Refining a nanobody against Veillonella dihydrofolate reductase

The target is dihydrofolate reductase from an unclassified Veillonella: MLAMIVAVAENGVIGKDNQLIWRIPEDLAYFKQRTTGHVIIMGRKTLESLPFLLPNREHWVITSQLDYIPPYEGVKVFHSPEEAAQEAQDIELAYCIGGAQVYASMAPYADRLYVTELHRAFTGDVTFTEHTKPEWMEIERIPGAGQEDLSYDFVTYERRK

The starting binder is this nanobody, numbered sequentially: QVQLQESGGGLVQAGGSLRLSCAASRSIDSLLSMNWYRQPPGMQRELVATIFRTGDADYADSVKGRFTISRDRARNTVYLQMNSLKPEDTGVYYCNAEDGKNRFVPPKQYWGQGTQVTVSS

Backbone model:
């Protein structure tokens, strides 16, 4: 099964200049809890942003660069979203973790979305709006603890059949 | 590695103003946020103000409307303009930087040495 996991501002923003734009320790913990023990699927820039491979997770990278050599050992390389999605169907659970281009290309194959919905707009240049499409049904909403001037929910969506 | 140097602390009468500065050894555009903390006498360090890489700012309730965080990106410097100072604002003020690029790993934290602010009644 393929899922996508993302934190998104009220105005759809997920980042600026390919970097994080908010500080939410509870969301970091949520990401770790959900993804530990599973495959994580990402683009090249996301992989290269990591200071180390995340413990207890198998890393898959999607890149159009046919001669790409990952900066870490043990990374599985795919050159098409279709091939990654097909292999993800043979496993219990894989998480697409970004960036924006990988979210967009993997969205047709996803069965579930885990969206941290921030109830504040942020200035940014990269967006995610898949969960707002009519083919997605909200199945769970768990309020976050919140922080100074920022509330958020951990929301699960399933694809309508 | 980021080195942070605070300046601008001192003694001021209640109702007065001070401007704190924090110079960073690396481009502040490469950091997630720059922050001011304070430690009042006999109390724990508390967050006062944050400026994110985007320019967005957040403040503790106790200082809203009185304090303003700002930056000079060309000089890699962050400021805290403190107006209408109260004796309760007395403490050691620390500059802090968060270095983090993604939501997957905790940001690395860097601290300055602190600068004393004393507000007399």
């Amino acid at each position: 099964m393929l899922a996508m996991i993302v934190a998104v501002a009220e105005n759809g923003v997920i980042g600026k200049d390919n970097q994080l734009i908010w500080r939410i320790p509870e969301d970091l913990a949520y990401f770790k809890q959900r993804t530990t023990g599973h495959v994580i699927i990402m683009g090249r820039k996301t992989l290269e942003s990591l200071p180390f491979l995340l413990p207890n997770r198998e890393h898959w990278v999607i890149t159009s660069q046919l001669d790409y050599i990952p900066p870490y050992e043990g990374v599985k390389v795919f050159h098409s979203p279709e091939e990654a999605a097909q292999e993800a169907q043979d496993i219990e659970l894989a998480y697409c973790i970004g960036g924006a281009q990988v979210y967009a290309s993997m969205a047709p194959y996803a069965d579930r979305l885990y969206v941290t919905e921030l109830h504040r707009a942020f200035t940014g240049d990269v967006t995610f709006t898949e969960h707002t499409k009519p083919e997605w049904m909200e199945i769970e909403r768990i309020p976050g603890a919140g922080q100074e001037d920022l509330s958020y929910d951990f929301v699960t969506y399933e694809r309508r059949k | 590695q980021v080195q942070l140097q605070e300046s601008g602390g001192g003694l001021v009468q209640a109702g007065g103003s001070l401007r704190l500065s924090c110079a960073a050894s690396r481009s502040i555009d490469s950091l997630l946020s720059m922050n001011w903390y304070r430690q009042p006498p006999g109390m724990q360090r508390e967050l006062v103000a944050t400026i994110f890489r985007t320019g967005d700012a957040d403040y503790a309730d106790s200082v809203k409307g009185r304090f303003t965080i700002s930056r000079d990106r060309a000089r890699n410097t962050v400021y805290l303009q403190m107006n209408s100072l109260k004796p309760e604002d007395t403490g050691v003020y620390y500059c802090n930087a968060e270095d983090g690029k993604n939501r997957f790993v905790p940001p690395k934290q860097y601290w300055g040495q602190g600068t004393q602010v004393t507000v007399s009644s």

Nothing here is measured: every structure and every effect on binding is a computed prediction.

Q: The binder's Asp58, in CDR2, forms a salt bridge with target Arg120 but lies near target Asp149. How would binding shift with isoleucine in place of Asp58?

A: It would probably strengthen greatly, and the mutation is kept. Ile58 rests against Asp149, and binder Leu47 now meets target Glu148, though binder Ser33 loses its hydrogen bond to target Arg23. Relieving repulsion beside this acidic patch likely outweighs the lost salt bridge.

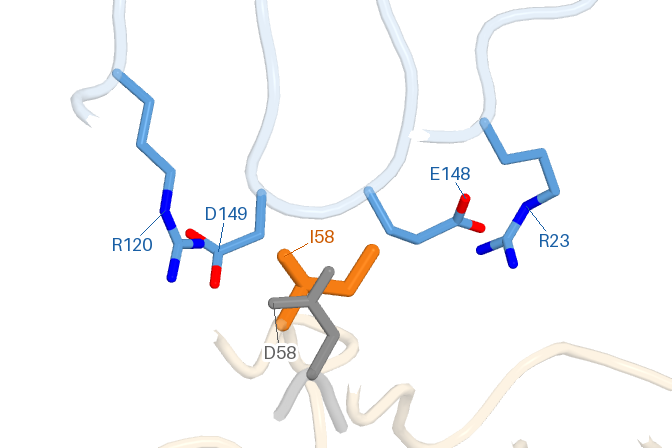
Isoleucine (orange) in place of Asp58 (gray), with target Arg23, Arg120, Glu148 and Asp149 in blue. Each close-up shows one of several predicted models, with close polar atoms joined by dashes; the text counts only contacts that most of the models share.

Q: The backbone of binder Ala57 hydrogen-bonds to target Arg120. With threonine in place of Ala57, would the binder hold on more firmly?

A: Yes, more firmly, by prediction, and Thr57 carries forward. The same backbone bond persists, so the contacts leave the gain unexplained.

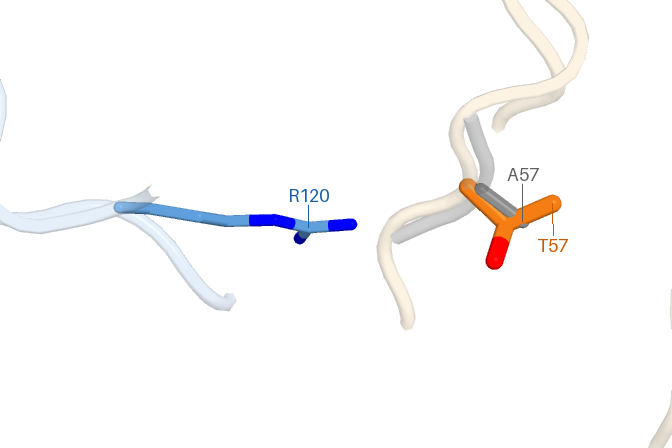
Threonine in place of Ala57, with target Arg120.

Q: Binder Thr54 touches target Lys16, Ile21 and Thr123. In CDR3, Lys101 contacts target Gln19 and Leu20, and Asn102 hydrogen-bonds to target Ser49. Would a variant with valine in place of Thr54, alanine in place of Lys101 and serine in place of Asn102 lose grip?

A: Yes, its predicted grip loosens sharply, and it is dropped. Val54 keeps its neighbours, but Ala101 loses Gln19 and Ser102 no longer bonds to Ser49. The shorter CDR3 side chains are plausible culprits, though none is tested alone.

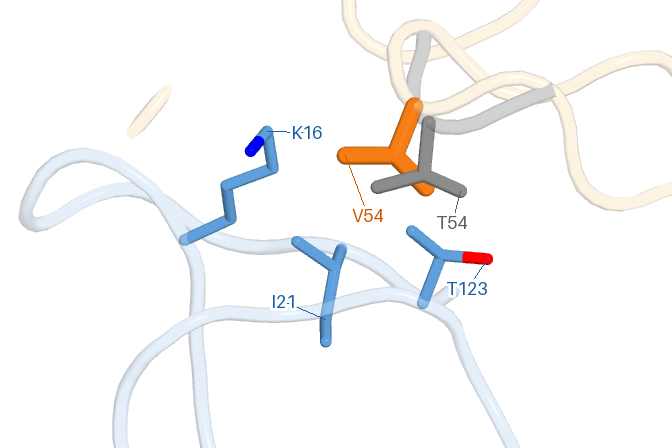
Valine in place of Thr54, with target Lys16, Ile21 and Thr123.

Q: Binder Tyr59 bonds through its backbone to target Asp149, Asn102 holds target Ser49, and Phe104 sits among target Phe31, Thr46, Leu50, Leu54 and Ile97. Would you expect lysine in place of Tyr59, phenylalanine in place of Asn102 and isoleucine in place of Phe104 to help engagement?

A: No, they are expected to hinder it badly, and none is kept. The bonds to Asp149 and Ser49 vanish, and Ile104 misses Thr46 and Ile97. Lost hydrogen bonds and an underfilled pocket may both contribute.

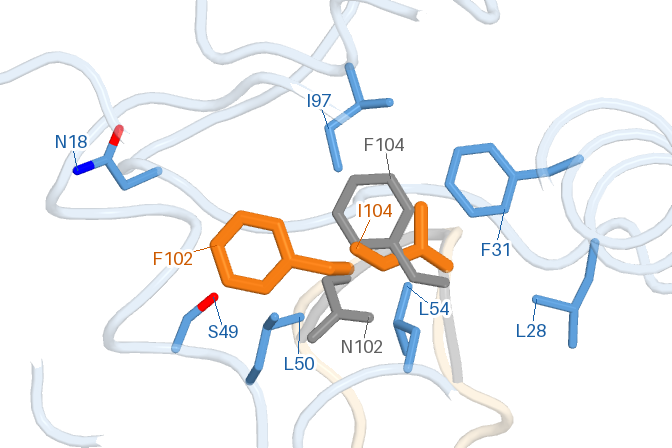
Isoleucine in place of Phe104 and phenylalanine in place of Asn102, with target Phe31, Ser49, Leu50 and Ile97.

Q: Binder Arg53 pairs with target Asp17 and bonds to the nearby backbone, Lys101 contacts target Gln19 and Leu20, and Arg103 pairs with target Asp27 beside Val6, Ala7 and Phe31. How would binding shift with tyrosine in place of Arg53, arginine in place of Lys101 and lysine in place of Arg103?

A: It would probably strengthen, and all three join the best design so far. Tyr53 bonds to the target's Leu20 backbone and leans on its Ile21, Arg101 adds a hydrogen bond to Gln19, and Lys103 bonds to the target's Ile14 backbone. A better fit around this loop may offset the lost salt bridges, but no single mutation can claim the credit.

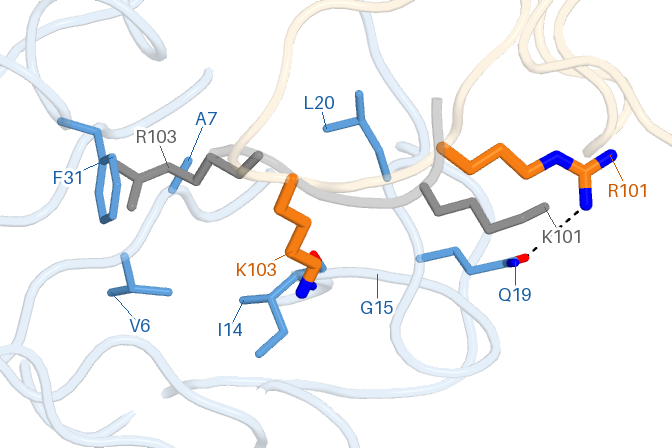
Lysine in place of Arg103 and arginine in place of Lys101, with target Ile14, Gln19, Leu20 and Phe31.

Q: Binder Phe52 lies against target Trp22 and Arg23. Had the binder carried glutamine in place of Phe52, would it hold more firmly?

A: No, far less firmly in the model, so Phe52 stays. Gln52 only grazes the target, and binder Asn35 and Thr50 lose their hydrogen bonds to Arg23. The ring probably both supplies packing and positions that arginine for its other partners.

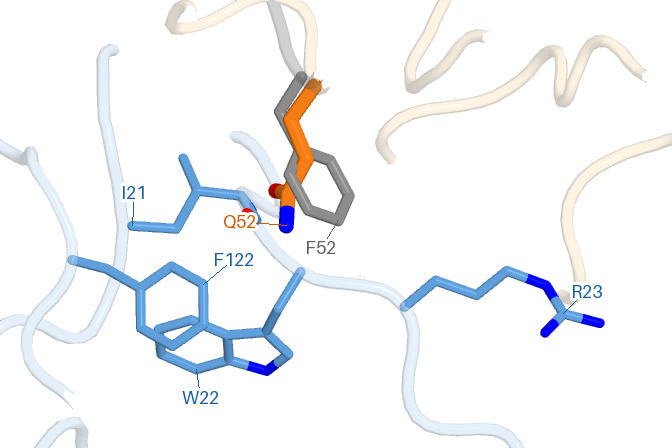
Glutamine in place of Phe52, with target Ile21, Trp22, Arg23 and Phe122.

Q: Binder Tyr59 makes a backbone hydrogen bond to target Asp149. Would a variant with only lysine in place of Tyr59 lose grip?

A: No, its computed grip stays about the same, and Tyr59 remains. Lys59 merely brushes target Glu148 and Asp149, so the bond seems dispensable. The earlier loss involving Lys59 more likely came from position 102, 104 or both.

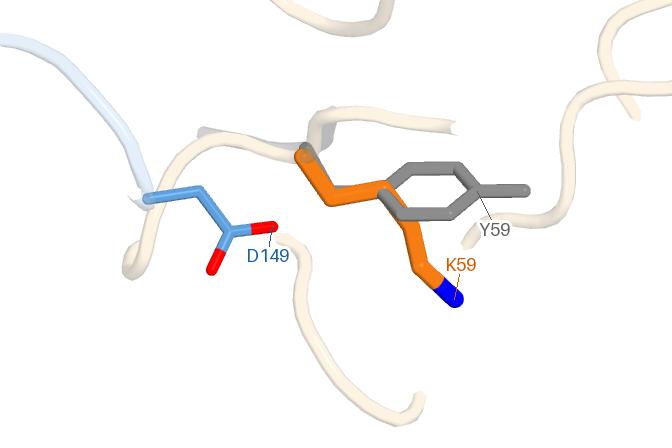
Lysine in place of Tyr59, with target Asp149.

Q: Binder Ser33 grazes target Arg23, Asp56 touches target Phe122 and hydrogen-bonds to Thr123, and binder Thr57 bonds to target Arg120. Would you expect aspartate in place of Ser33, tyrosine in place of Asp56 and glutamate in place of Thr57 to help?

A: No, predicted engagement suffers severely, and the variant is discarded. It cannot be placed reliably on the target, so no new contacts are available to explain the loss.

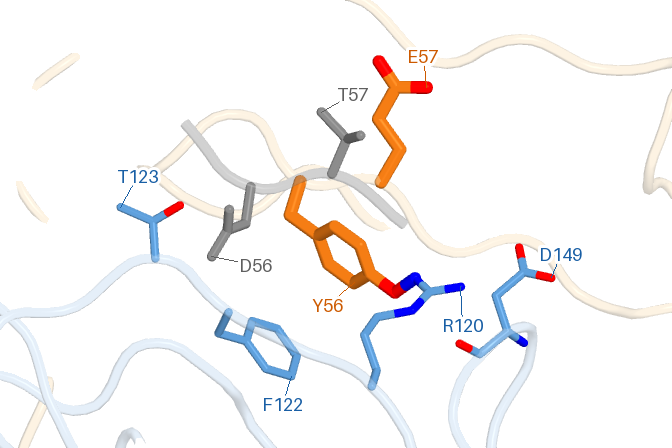
Tyrosine in place of Asp56 and glutamate in place of Thr57, with target Arg120, Phe122 and Thr123.

Q: Binder Tyr53, Asp56 and Asn102 hydrogen-bond to target Leu20, Thr123 and Ser49, respectively. How would binding shift with arginine in place of Tyr53, isoleucine in place of Asp56 and glutamine in place of Asn102?

A: It would likely weaken greatly, and nothing carries forward. The modelled arrangement is too uncertain to read, though disturbing several polar anchors at once could be responsible.

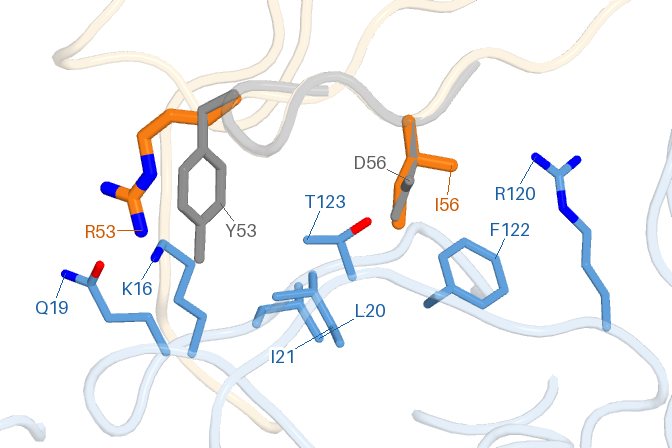
Isoleucine in place of Asp56 and arginine in place of Tyr53, laid onto the earlier design's pose, with target Leu20, Ile21 and Thr123.

Q: Binder Phe52, Tyr53 and Thr54 line the target loop from Leu20 to Arg23, with Thr54 also touching target Thr123. With glutamine in place of Phe52, arginine in place of Tyr53 and tyrosine in place of Thr54, would the hold be firmer?

A: No, the predicted hold is much weaker, and the variant is dropped. The binder shifts, Arg53 bonds to target Gln19 and Tyr54 meets target Phe122, while binder Asn35 and Thr50 release Arg23. Gln52, costly even alone, may be explanation enough.

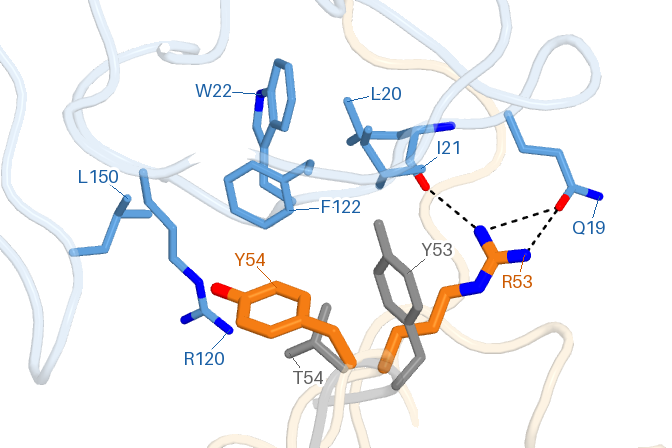
Arginine in place of Tyr53 and tyrosine in place of Thr54, with the old binder laid onto the new pose beside target Gln19, Leu20 and Phe122.

Q: Binder Phe104 fills the largely hydrophobic pocket around target Phe31 and Ile97. Would a variant with tyrosine in place of Phe104 lose grip?

A: No, its modelled grip is about the same, and Phe104 stays. Tyr104 preserves the packing and adds a hydrogen bond to the Ile97 backbone, which may only repay the cost of taking its hydroxyl out of water.

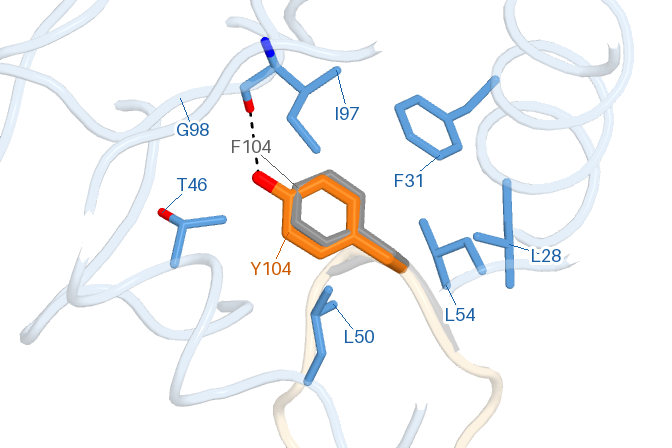
Tyrosine in place of Phe104, with target Phe31, Thr46, Leu50, Leu54 and Ile97.

Q: Binder Ile58 rests on target Glu148 and Asp149. Would you expect glycine in place of Ile58 to help engagement?

A: No, predicted engagement seems unaffected, and Ile58 is retained. Gly58 hardly reaches the target, while binder Ser33 regains its bond to target Arg23. The original gain here probably owes more to removing aspartate than to isoleucine's packing.

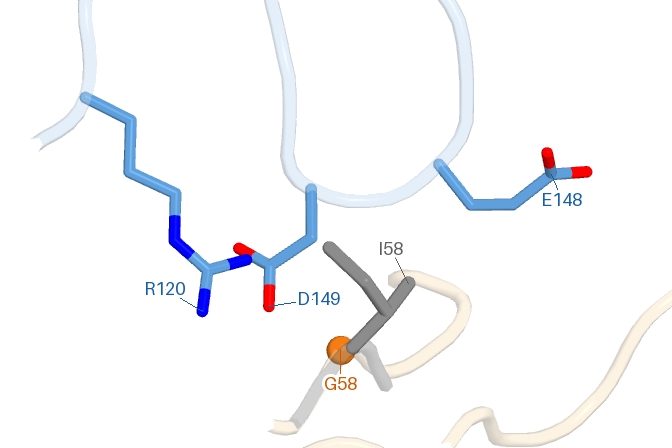
Glycine in place of Ile58, with target Arg120, Glu148 and Asp149.

Q: Beside those same target acids, how would binding shift if the binder took on asparagine in place of Ile58?

A: It would likely weaken, so Ile58 stays. Asn58 touches target Asp149 and hydrogen-bonds to target Arg120, so the contacts do not explain the loss. Partly burying a polar amide might cost more than that bond returns.

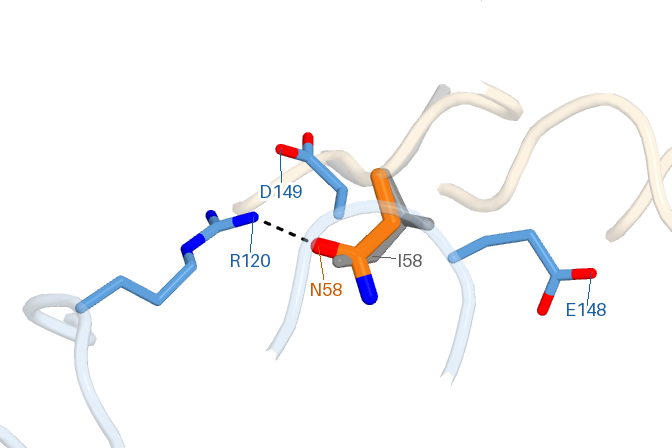
Asparagine in place of Ile58, with target Arg120, Glu148 and Asp149.

Q: Binder Leu32, in CDR1, and Tyr53 both contact target Leu20, while Asn102 bonds to target Ser49. Had the binder carried tyrosine in place of Leu32, arginine in place of Tyr53 and glycine in place of Asn102, would it hold more firmly?

A: No, far less firmly by prediction, and none is kept. Tyr32 bonds to the backbone of target Trp22 and Arg23, but Arg53 and Gly102 make scant contact, and binder Arg101 lets go of target Gln19 and Leu20. These losses plausibly outweigh the new bonds.

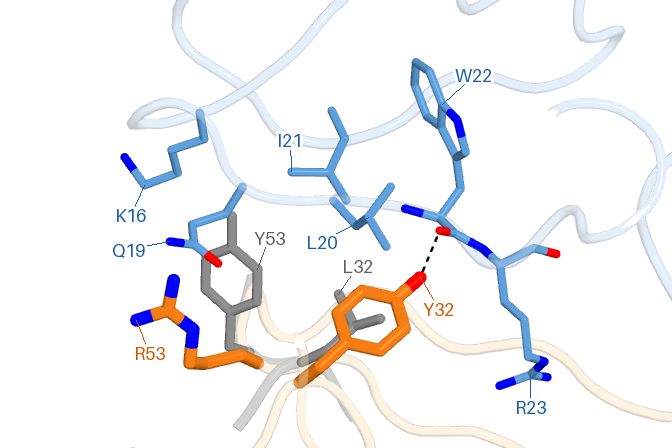
Tyrosine in place of Leu32 and arginine in place of Tyr53, with target Gln19, Leu20, Trp22 and Arg23.

Q: Binder Lys103 bonds to the target's Ile14 backbone and touches its Gln19 and Leu20. Would a variant with arginine in place of Lys103 lose grip?

A: No, its computed grip holds about level, and Lys103 remains. Arg103 still touches Leu20 and bonds instead to the target's Ile97 backbone. Either positive side chain seems to serve, suggesting the earlier gain came from Tyr53, Arg101 or both.

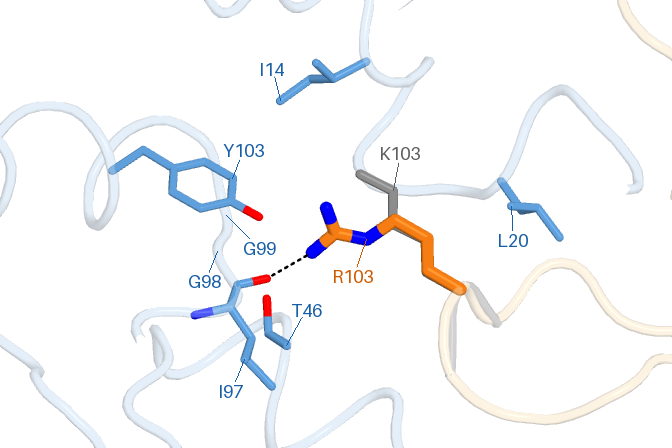
Arginine in place of Lys103, with target Ile14, Leu20 and Ile97.

Q: Binder Leu32 touches target Leu20, binder Phe52 covers target Trp22 and Arg23, and Phe104 occupies the hydrophobic pocket. Would you expect tryptophan in place of Leu32, methionine in place of Phe52 and aspartate in place of Phe104 to help?

A: No, they are expected to hinder engagement greatly, and all are dropped. Trp32 gains contacts, but Met52 loses Arg23, and Asp104 gives up most of the pocket while pairing with target Arg57. A charge probably suits that greasy site poorly, though its effect is not isolated.

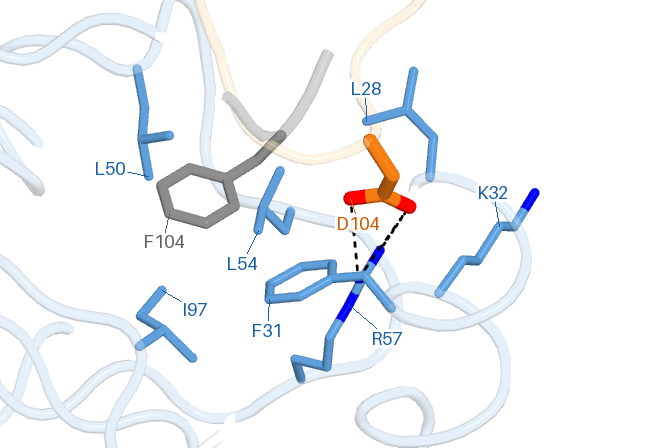
Aspartate in place of Phe104, with target Phe31, Lys32, Leu50 and Arg57.

Q: Binder Leu32 sits against target Leu20. How would binding shift with just tyrosine in place of Leu32?

A: It would likely weaken sharply, so Leu32 stays. Tyr32 again bonds to the backbone of target Trp22 and Arg23, but binder Asp56 loses its contact with target Phe122 and its bonds to Thr123. The larger ring may nudge other loops out of position, and could alone account for the earlier Tyr32 variant's loss.

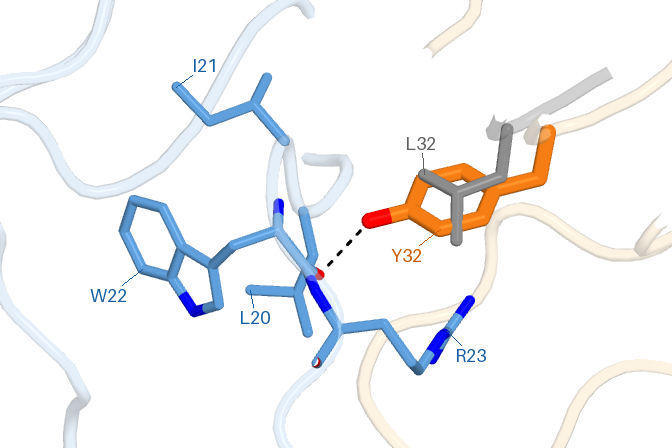
Tyrosine in place of Leu32, with target Leu20, Ile21, Trp22 and Arg23.

The best design overall, predicted to bind far better than the start, carries Tyr53, Thr57, Ile58, Arg101 and Lys103: QVQLQESGGGLVQAGGSLRLSCAASRSIDSLLSMNWYRQPPGMQRELVATIFYTGDTIYADSVKGRFTISRDRARNTVYLQMNSLKPEDTGVYYCNAEDGRNKFVPPKQYWGQGTQVTVSS

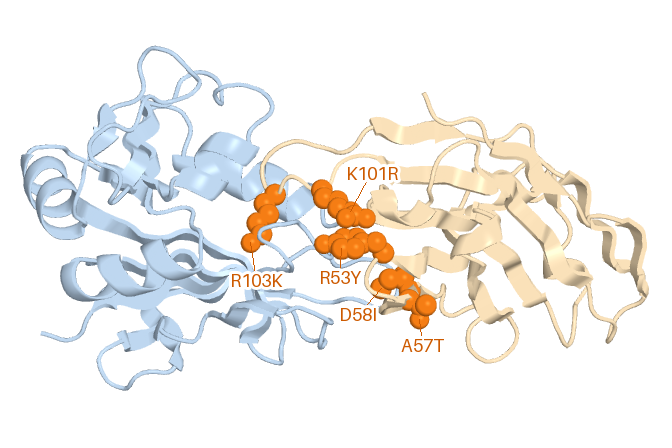
The final complex, with the target pale blue, the binder pale orange and the mutated side chains as orange spheres.

For this target, the predictions favor an aromatic ring, phenylalanine or tyrosine, at binder position 104 to fill the pocket around target Phe31. They also favor phenylalanine at 52 against target Trp22 and Arg23, with binder Asn35, Thr50 and Glu98 holding that arginine, and leucine at 32 against target Leu20. Beside the target's acidic Glu148 and Asp149, position 58 does best with isoleucine or glycine. Threonine is preferred to alanine at 57, and 103 accepts lysine or arginine. Tyr53, Asp56, Arg101 and Asn102 appear to supply useful hydrogen bonds, though that evidence comes from combined mutations.

The predictions disfavor aspartate or asparagine at 58, glutamine at 52, a bulky ring at 32 and, less certainly, losing the ring at 104. An added hydrogen bond is no promise of better predicted binding here, especially when it disturbs contacts elsewhere.